The target was deoxycytidine triphosphate deaminase.

Target sequence: MSADYPLADAVDNLVYEPVQVDENGIELTVSAVYEVAAPGRLDFGGDELADADLEPVPTELEAPDDEYGWWHLDGGQYVIQHNEFLTDLTEPVQLQPRNELLARGGSHPSMQVRDHLPLIPLTVAGGGLRLKENARVSRLVPLGGSARGE

Starting nanobody, numbered sequentially along its chain: EVQLVESGGGVVQPGGSLRLSCAASGFDFKLYFLYWYRQAAGIERELIASITAGGLTKYVDSVKGRFTISRDNSENTMYLQMNSLRAEDTGLYYCASYGTPSWDPSKGPDEYWGQGTLVTVSS

The two are predicted to dock like this:
């Protein structure tokens, strides 16, 4: 399946392909979480734009010999970076949060992506979220054209 | 101007140790994943260690337990502590950085490379 699936050819650095790739799309994993340390600026004309300052959130191991750690996120706004990279798409695809993330109080915007994966804003509900390194947080889904169902 | 500058290479006997440094400038270092690659004569460059922006590390089996990658974001510097060195560790060691440091969806990922520092392990 994955060898004949065009989207899979355009997604690099998968953590574990047999779990991440299925008939409906490709699941993407979290590599880093950042918090906003200082605000950005947004204006009408673009001459006063400034990126927000971001700081990596550290992880914590549950046991000393564990390979992967957890982010312990309080409610608030964060930014995530995926492990995976996009290359060589001829048409855009939908990036959306996984249902498992949504069900646990995390969310991020759905958006179309084509040439690369941007940093993604992550909102965490007031009860917080424990998020493990390489957790599957998003899904890429092929688009069949427009909202008109072509 | 972006620069990655490796240092700390040299000649060492088997069983010895070296600490490599990679000093970075010209980009927002804390937002990048960092890598050490090595290249022995006549073969392709290989990834040996990586560290995420959040500080989690991975190693290839041949160096696991002997090498430790780390980063100091306040000094914009990555390190590779190499212990129990072996003859097969001889090679040119490169640091690299890779990532998408901007929320701007029109900007692609950046990849930067150093020039390398030579490590020679010989008896």
């Amino acid at each position: 399946m994955s060898a004949d699936y065009p989207l899979a050819d355009a997604v690099d650095n998968l953590v574990y392909e047999p779990v991440q790739v299925d008939e409906n799309g490709i699941e993407l994993t979290v590599s880093a979480v950042y918090e906003v340390a200082a605000p950005g600026r947004l204006d009408f004309g673009g001459d006063e734009l400034a990126d927000a300052d971001l700081e990596p959130v550290p992880t914590e191991l549950e046991a000393p010999d564990d390979e992967y750690g957890w982010w312990h996120l309080d409610g608030g706004q964060y930014v995530i970076q995926h492990n995976e990279f996009l290359t060589d798409l001829t048409e855009p695809v939908q990036l959306q949060p996984r249902n498992e993330l949504l069900a646990r109080g995390g969310s991020h915007p759905s958006m179309q992506v084509r040439d690369h994966l941007p940093l993604i804003p992550l909102t965490v509900a007031g009860g917080g979220l424990r998020l493990k390194e390489n957790a599957r947080v998003s899904r890429l889904v092929p688009l069949g054209g427009s909202a008109r169902g072509e | 101007e972006v620069q990655l500058v490796e240092s700390g290479g040299g000649v060492v006997q088997p069983g010895g140790s070296l600490r490599l440094s990679c000093a970075a400038s010209g980009f927002d270092f804390k937002l990048y994943f960092l890598y050490w690659y090595r290249q022995a004569a006549g073969i392709e460059r290989e990834l040996i260690a990586s560290i995420t922006a959040g500080g989690l590390t991975k190693y290839v089996d041949s160096v696991k337990g002997r090498f430790t990658i780390s980063r100091d974001n306040s000094e914009n510097t990555m390190y590779l502590q190499m212990n129990s060195l072996r003859a097969e560790d001889t090679g040119l060691y490169y640091c690299a950085s890779y990532g998408t440091p901007s929320w701007d969806p029109s900007k692609g990922p950046d990849e930067y490379w150093g020039q390398g520092t030579l490590v020679t392990v010989s008896s």

Every structure and binding outcome here is a computational prediction, and none was measured in an assay.

The first design put histidine in place of the nanobody's Lys107, a CDR3 residue whose backbone hydrogen-bonded to target His116. It roughly matched the starting design in silico, so the start remained the baseline. Histidine only grazed His116, which suggests that the bond contributed little.

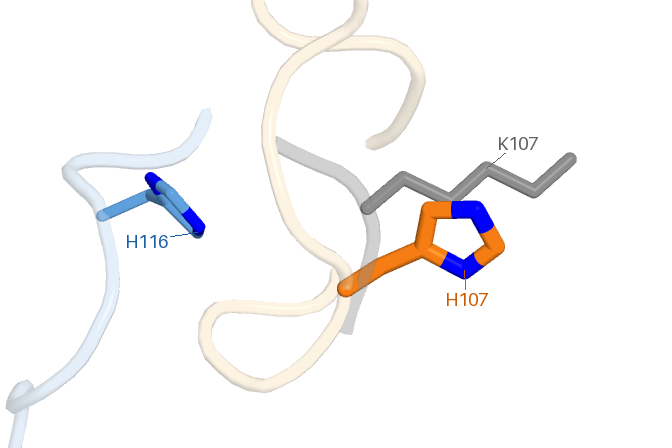
Histidine (orange) in place of Lys107 (gray), with target His116 in blue. In every panel, a dashed line is a polar contact in that particular model; the discussion ignores those that don't recur across predictions.

Next came phenylalanine in place of Leu31, which rested against target Tyr34 and Leu54 from CDR1. This design outperformed the baseline in silico and replaced it. Phe31 kept both contacts, reached target Leu119 and made a backbone hydrogen bond to target Gln81, probably because the larger ring filled this hydrophobic patch better. In CDR3, Ser102 gained a hydrogen bond and Lys107 a salt bridge, both with target Asp51, while Pro105 lost its backbone bond to target His116.

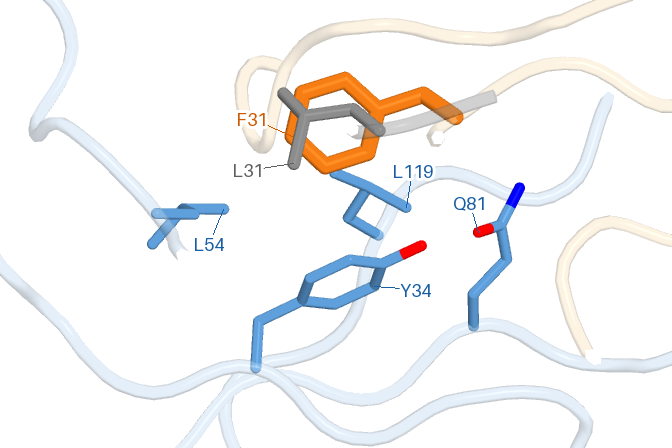
Phenylalanine in place of Leu31, with target Tyr34, Leu54, Gln81 and Leu119.

Leucine in place of Gly54 was paired with tyrosine in place of Ser102. The glycine's backbone, in CDR2, had hydrogen-bonded to target Ser31, and the serine to target Asp51. The pair underperformed badly in silico. No reliable binding arrangement emerged, and either bulky side chain may have crowded a close polar contact.

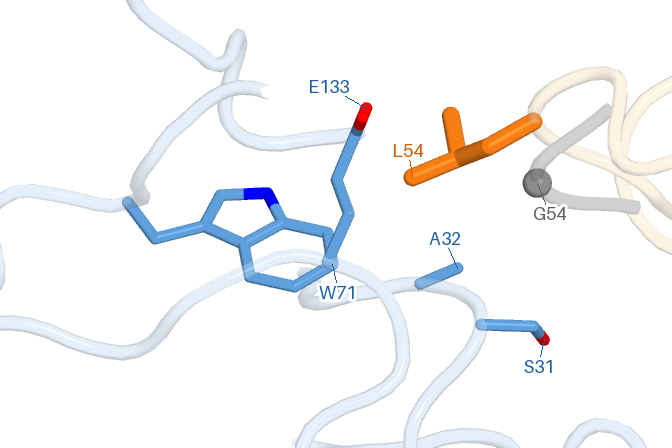
Leucine in place of Gly54, with target Ser31, Ala32, Trp71 and Glu133.

Serine in place of Phe31 changed the residue lying against target Tyr34, Leu54 and Leu119. In silico, it underperformed the baseline by a wide margin. Serine held no consistent contact, and the nanobody shifted, losing CDR2's hydrogen bonds to target Ser31 while CDR3 found new packing. A small polar group apparently could not anchor this patch.

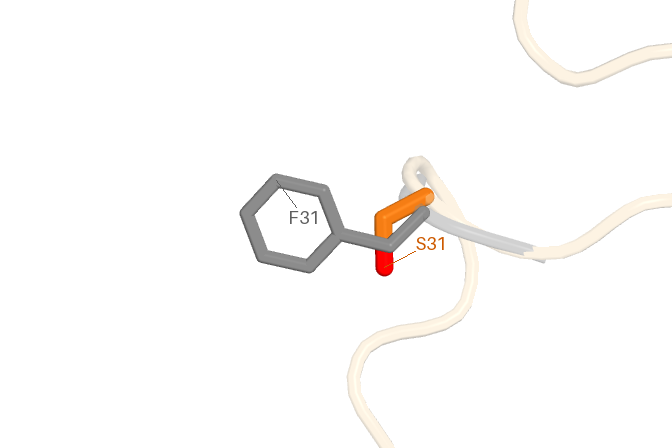
Serine in place of Phe31, with the old binder laid onto the new pose and no target residue near enough to draw.

In CDR2, phenylalanine went in place of Leu56, which leaned on target Val15 and Asn83. The design tied with the baseline in silico and was not kept. The ring met the same two residues, so its extra bulk seemed to add nothing.

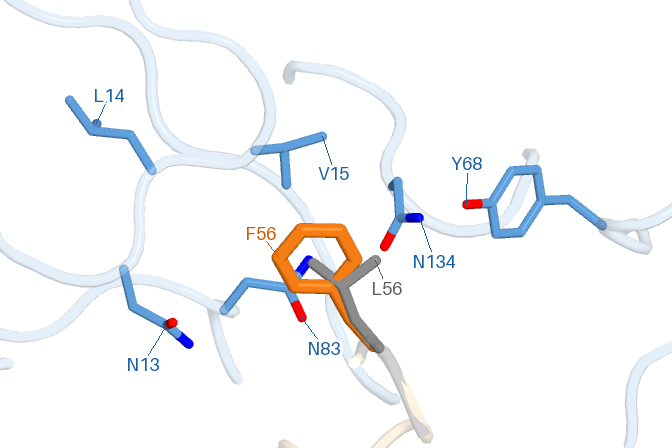
Phenylalanine in place of Leu56, with target residues including Val15 and Asn83.

Another design combined tryptophan in place of Gly54 with glutamine in place of Leu56, altering CDR2 where it met target Ser31, Val15 and Asn83. It greatly underperformed in silico. The nanobody could not be placed with confidence. A lack of room for tryptophan is plausible, though the pair did not separate the two effects.

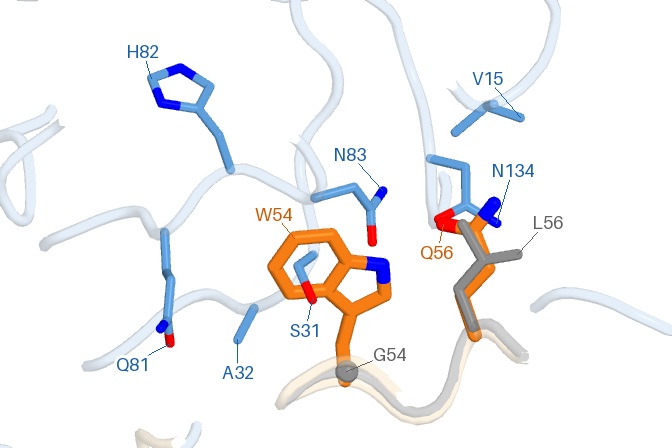
Tryptophan in place of Gly54 and glutamine in place of Leu56, laid onto the earlier pose beside target Val15, Ser31 and Asn83.

Leucine in place of Phe33 came with valine in place of Thr100. The CDR1 ring had covered target Gln81, Asn83 and Phe85, while the CDR3 threonine touched target His116 and hydrogen-bonded to the backbone of target Leu117. Together they underperformed heavily in silico. Leu33 only brushed Gln81, Val100 lay against target Leu119, and hydrogen bonds to target Ser31 and Asp51 disappeared. Losing the ring, the hydroxyl or both may have unseated the loops.

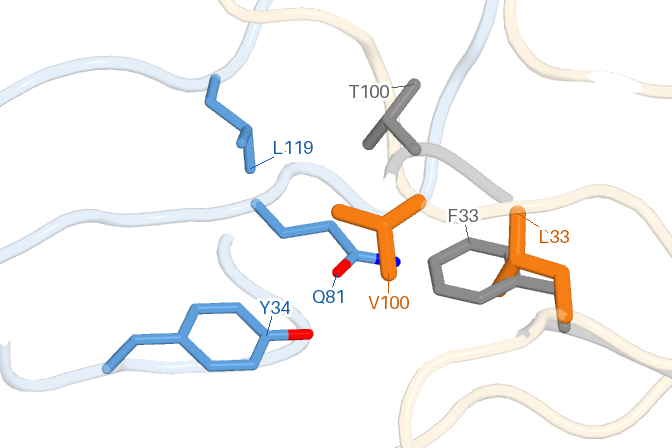
Valine in place of Thr100 and leucine in place of Phe33, with the old binder laid onto the new pose near target Tyr34, Gln81 and Leu119.

Histidine in place of Lys107 returned, now that the lysine had a salt bridge to target Asp51 as well as its backbone bond to target His116. The result was again about even in silico, and lysine stayed. The salt bridge vanished, but the backbone bond survived and the nanobody's Pro105 regained its own to His116, perhaps compensating.

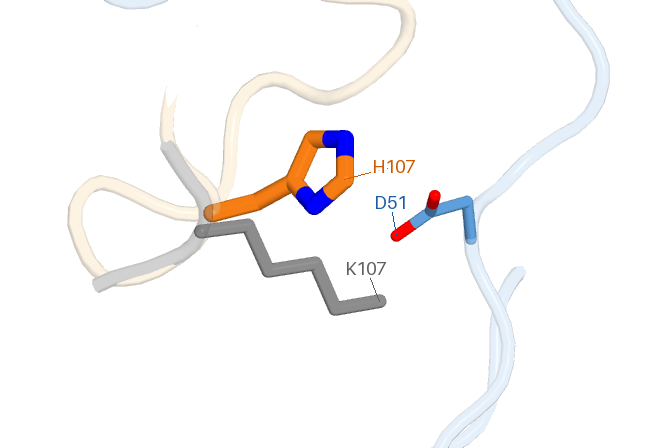
Histidine in place of Lys107, with target Asp51.

Two CDR3 prolines changed together, with leucine in place of Pro101, which grazed target Leu119, and glycine in place of Pro105, which sat against target Pro118. This design underperformed the baseline severely in silico. Leu101 settled against Leu119, but Gly105 left Pro118, and the loop lost both bonds to target Asp51. Proline restricts the backbone, so the substitutions may have loosened a useful loop shape.

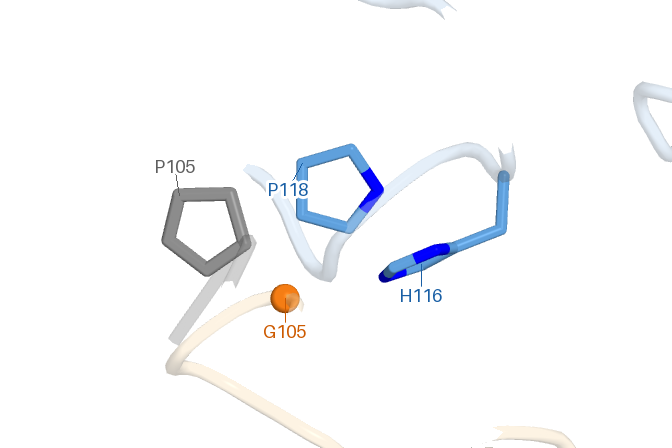
Glycine in place of Pro105, with target His116 and Pro118.

Glutamine in place of Pro105 then changed the neighbor of target Pro118 on its own. It ran level with the baseline in silico and was not adopted. Glutamine still rested on Pro118, suggesting that this contact did not require a proline ring.

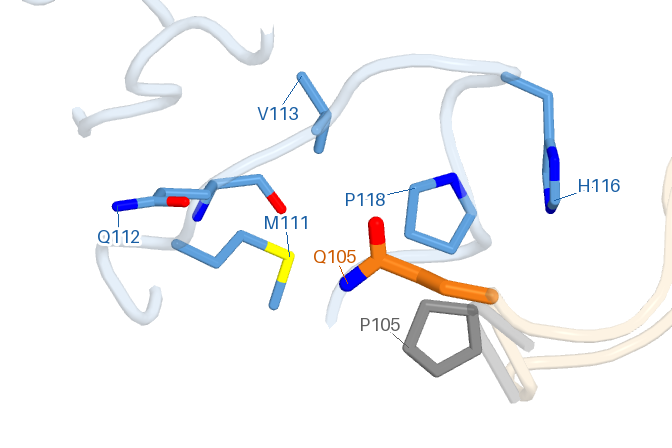
Glutamine in place of Pro105, with target residues including His116 and Pro118.

Glutamine in place of Ser50, a CDR2 residue just within reach of target Asn13, accompanied tyrosine in place of Thr100, the partner of target His116 and Leu117. The combination underperformed in silico. Gln50 hydrogen-bonded to Asn13, and Tyr100 kept the Leu117 bond while meeting target Gln81 and Leu119. However, the nanobody's Thr52 lost its bond to target Ser31, Leu56 its packing with target Asn83, and Lys107 its salt bridge. The local gains seemed to cost the wider fit.

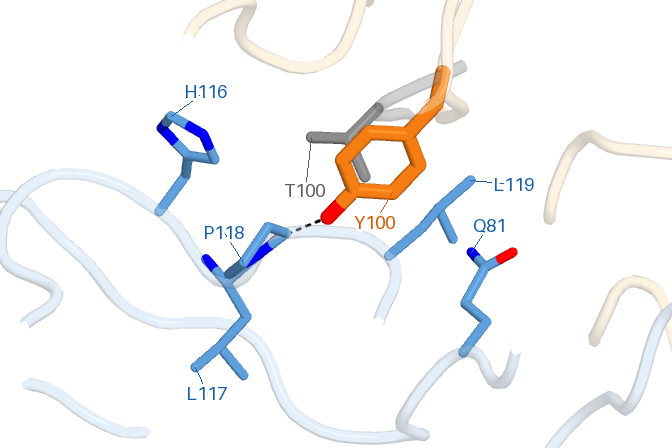
Tyrosine in place of Thr100, with target Gln81, His116, Leu117, Pro118 and Leu119.

The next design carried valine in place of Thr52 and histidine in place of Gly54. Both old CDR2 residues had hydrogen-bonded to target Ser31, and the threonine also to target Asn83. In silico, it underperformed sharply. Valine, which lacks threonine's hydroxyl, made only glancing contacts, while His54 lay against target Ser31 and Glu133 without the backbone bond. Losing this polar network probably hurt, though neither substitution could be singled out.

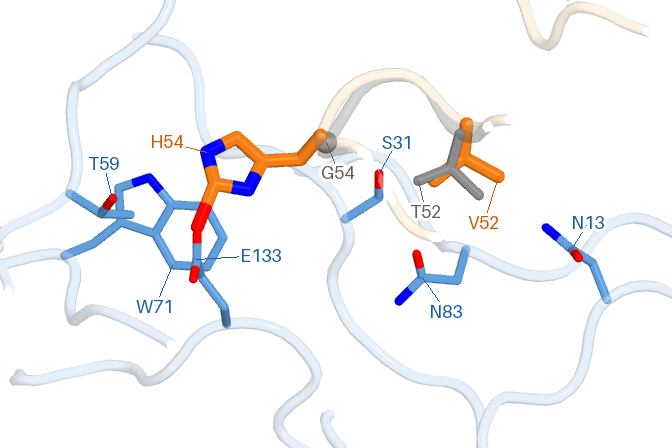
Histidine in place of Gly54 and valine in place of Thr52, with target Asn13, Ser31, Asn83 and Glu133.

Glutamine in place of Leu56 was then combined with methionine in place of Trp103. The leucine had touched target Val15 and Asn83, and the CDR3 tryptophan target Val79, Leu119 and Pro121. The pair outperformed the baseline in silico, and both substitutions were carried forward. Met103 kept all three hydrophobic partners, and neighboring Ser102 gained a backbone-to-backbone hydrogen bond with Leu119. Gln56 merely skimmed target Tyr68 and Asn134, and the nanobody's Thr52 lost its bond to Asn83. Flexible methionine may have let CDR3 settle closer, but this design alone could not assign credit.

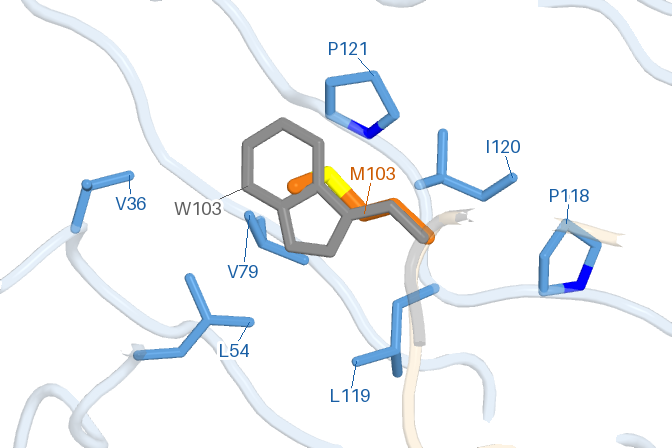
Methionine in place of Trp103, with target residues including Val79, Leu119 and Pro121.

Leucine in place of Ser102 altered a residue now hydrogen-bonded to both target Asp51 and Leu119. This single substitution underperformed drastically in silico. No dependable complex was predicted. Leucine's side chain cannot hydrogen-bond to aspartate, and it may also have been too large for the space.

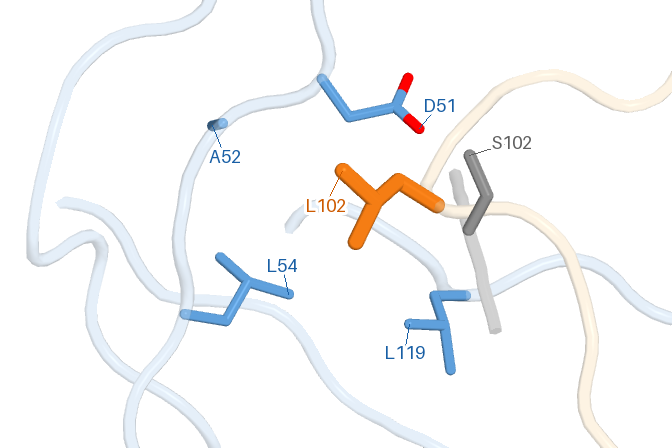
Leucine in place of Ser102, with target Asp51, Ala52, Leu54 and Leu119.

Back in CDR1, valine went in place of Phe31, the ring spanning target Tyr34, Leu54 and Leu119. It underperformed the baseline in silico. Valine retained Tyr34 and the backbone bond to target Gln81 but missed both leucines, suggesting that the patch needed reach as well as hydrophobicity.

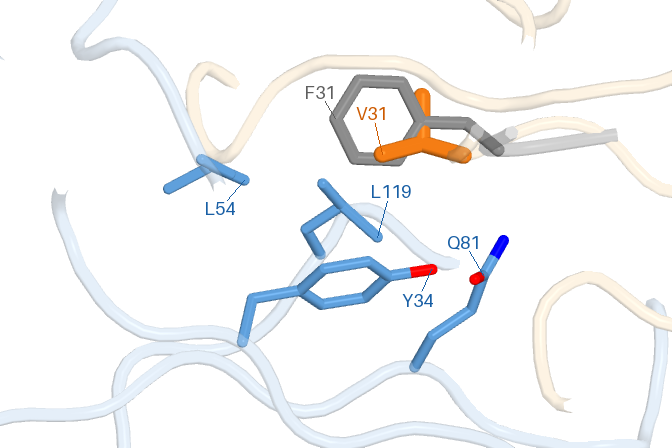
Valine in place of Phe31, with target Tyr34, Leu54, Gln81 and Leu119.

Threonine in place of Ala53 enlarged a CDR2 residue in faint contact with target Ser31, Tyr34 and Gln81. Performance in silico was essentially unchanged, so alanine stayed. Threonine added hydrogen bonds to Ser31 and Gln81, and the contacts did not explain why these brought no benefit.

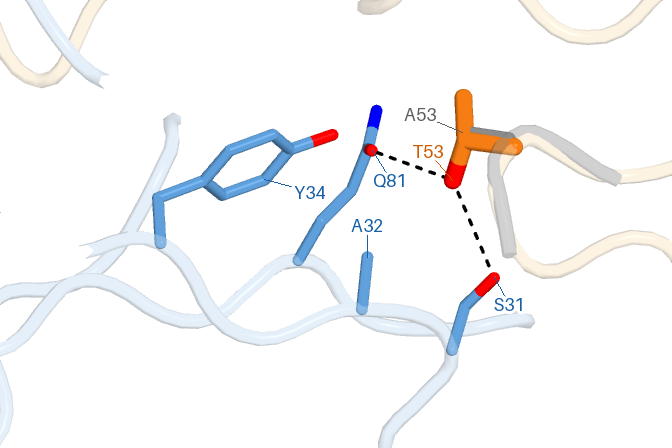
Threonine in place of Ala53, with target Ser31, Ala32, Tyr34 and Gln81.

Leucine in place of Gln56 put the original residue back where glutamine had skimmed target Tyr68 and Asn134. The design outperformed the baseline in silico and took its place. Leucine made only light contact with those two and with target Val15 and Asn83, but the nanobody's Thr52 recovered its hydrogen bond to Asn83. The benefit may therefore have come from better seating of CDR2.

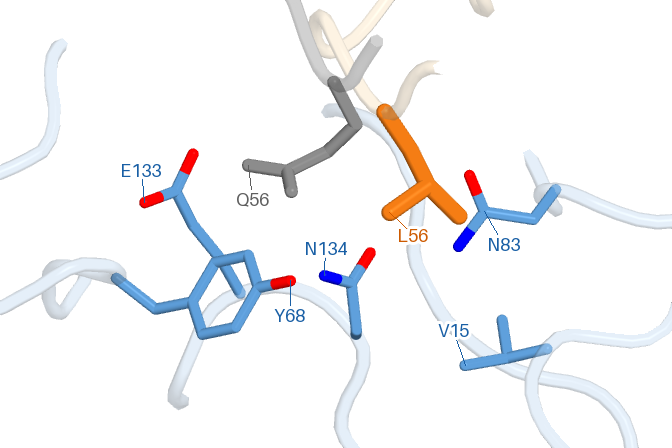
Leucine in place of Gln56, with target Val15, Tyr68, Asn83, Glu133 and Asn134.

That design was the best overall and far outperformed the start in silico. It carried just two substitutions, phenylalanine in place of Leu31 and methionine in place of Trp103. With Leu56 restored, the earlier paired gain could be credited to methionine.

Final nanobody: EVQLVESGGGVVQPGGSLRLSCAASGFDFKFYFLYWYRQAAGIERELIASITAGGLTKYVDSVKGRFTISRDNSENTMYLQMNSLRAEDTGLYYCASYGTPSMDPSKGPDEYWGQGTLVTVSS

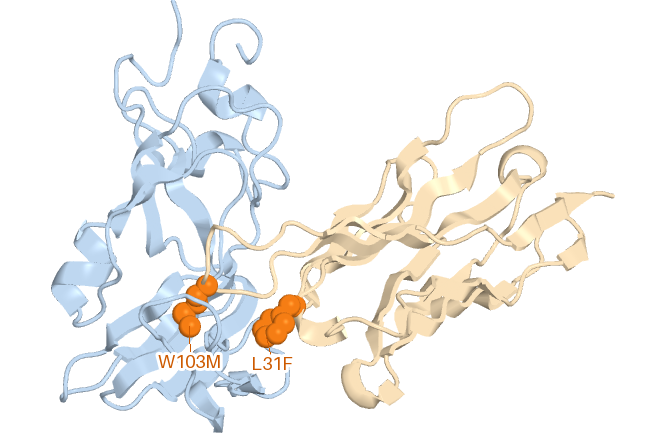
The final complex, with the target pale blue, the nanobody pale orange, and its Phe31 and Met103 side chains as orange spheres.

Against this target, the predictions favor two hydrophobic anchors. At nanobody position 31, phenylalanine covered target Tyr34, Leu54 and Leu119 and did better than leucine, valine or serine. At position 103, methionine suited target Val79, Leu119 and Pro121 better than tryptophan did, so bigger was not always better.

Around those anchors, the predictions favor small residues that make close hydrogen bonds, most clearly Ser102 with target Asp51 and Leu119. The nanobody's Thr52, Gly54 and Thr100 appeared to play similar roles, and Phe33 supplied a ring against target Phe85, though these four changed only in pairs. Position 56 preferred leucine to glutamine and accepted phenylalanine, while positions 53, 105 and 107 each tolerated the one replacement tested alone.

The predictions argue against shrinking position 31 or putting a bulky hydrophobic residue at 102. Less certainly, they also discourage enlarging Gly54, stripping the hydroxyl from Thr52 or Thr100, and replacing Pro101 and Pro105 together.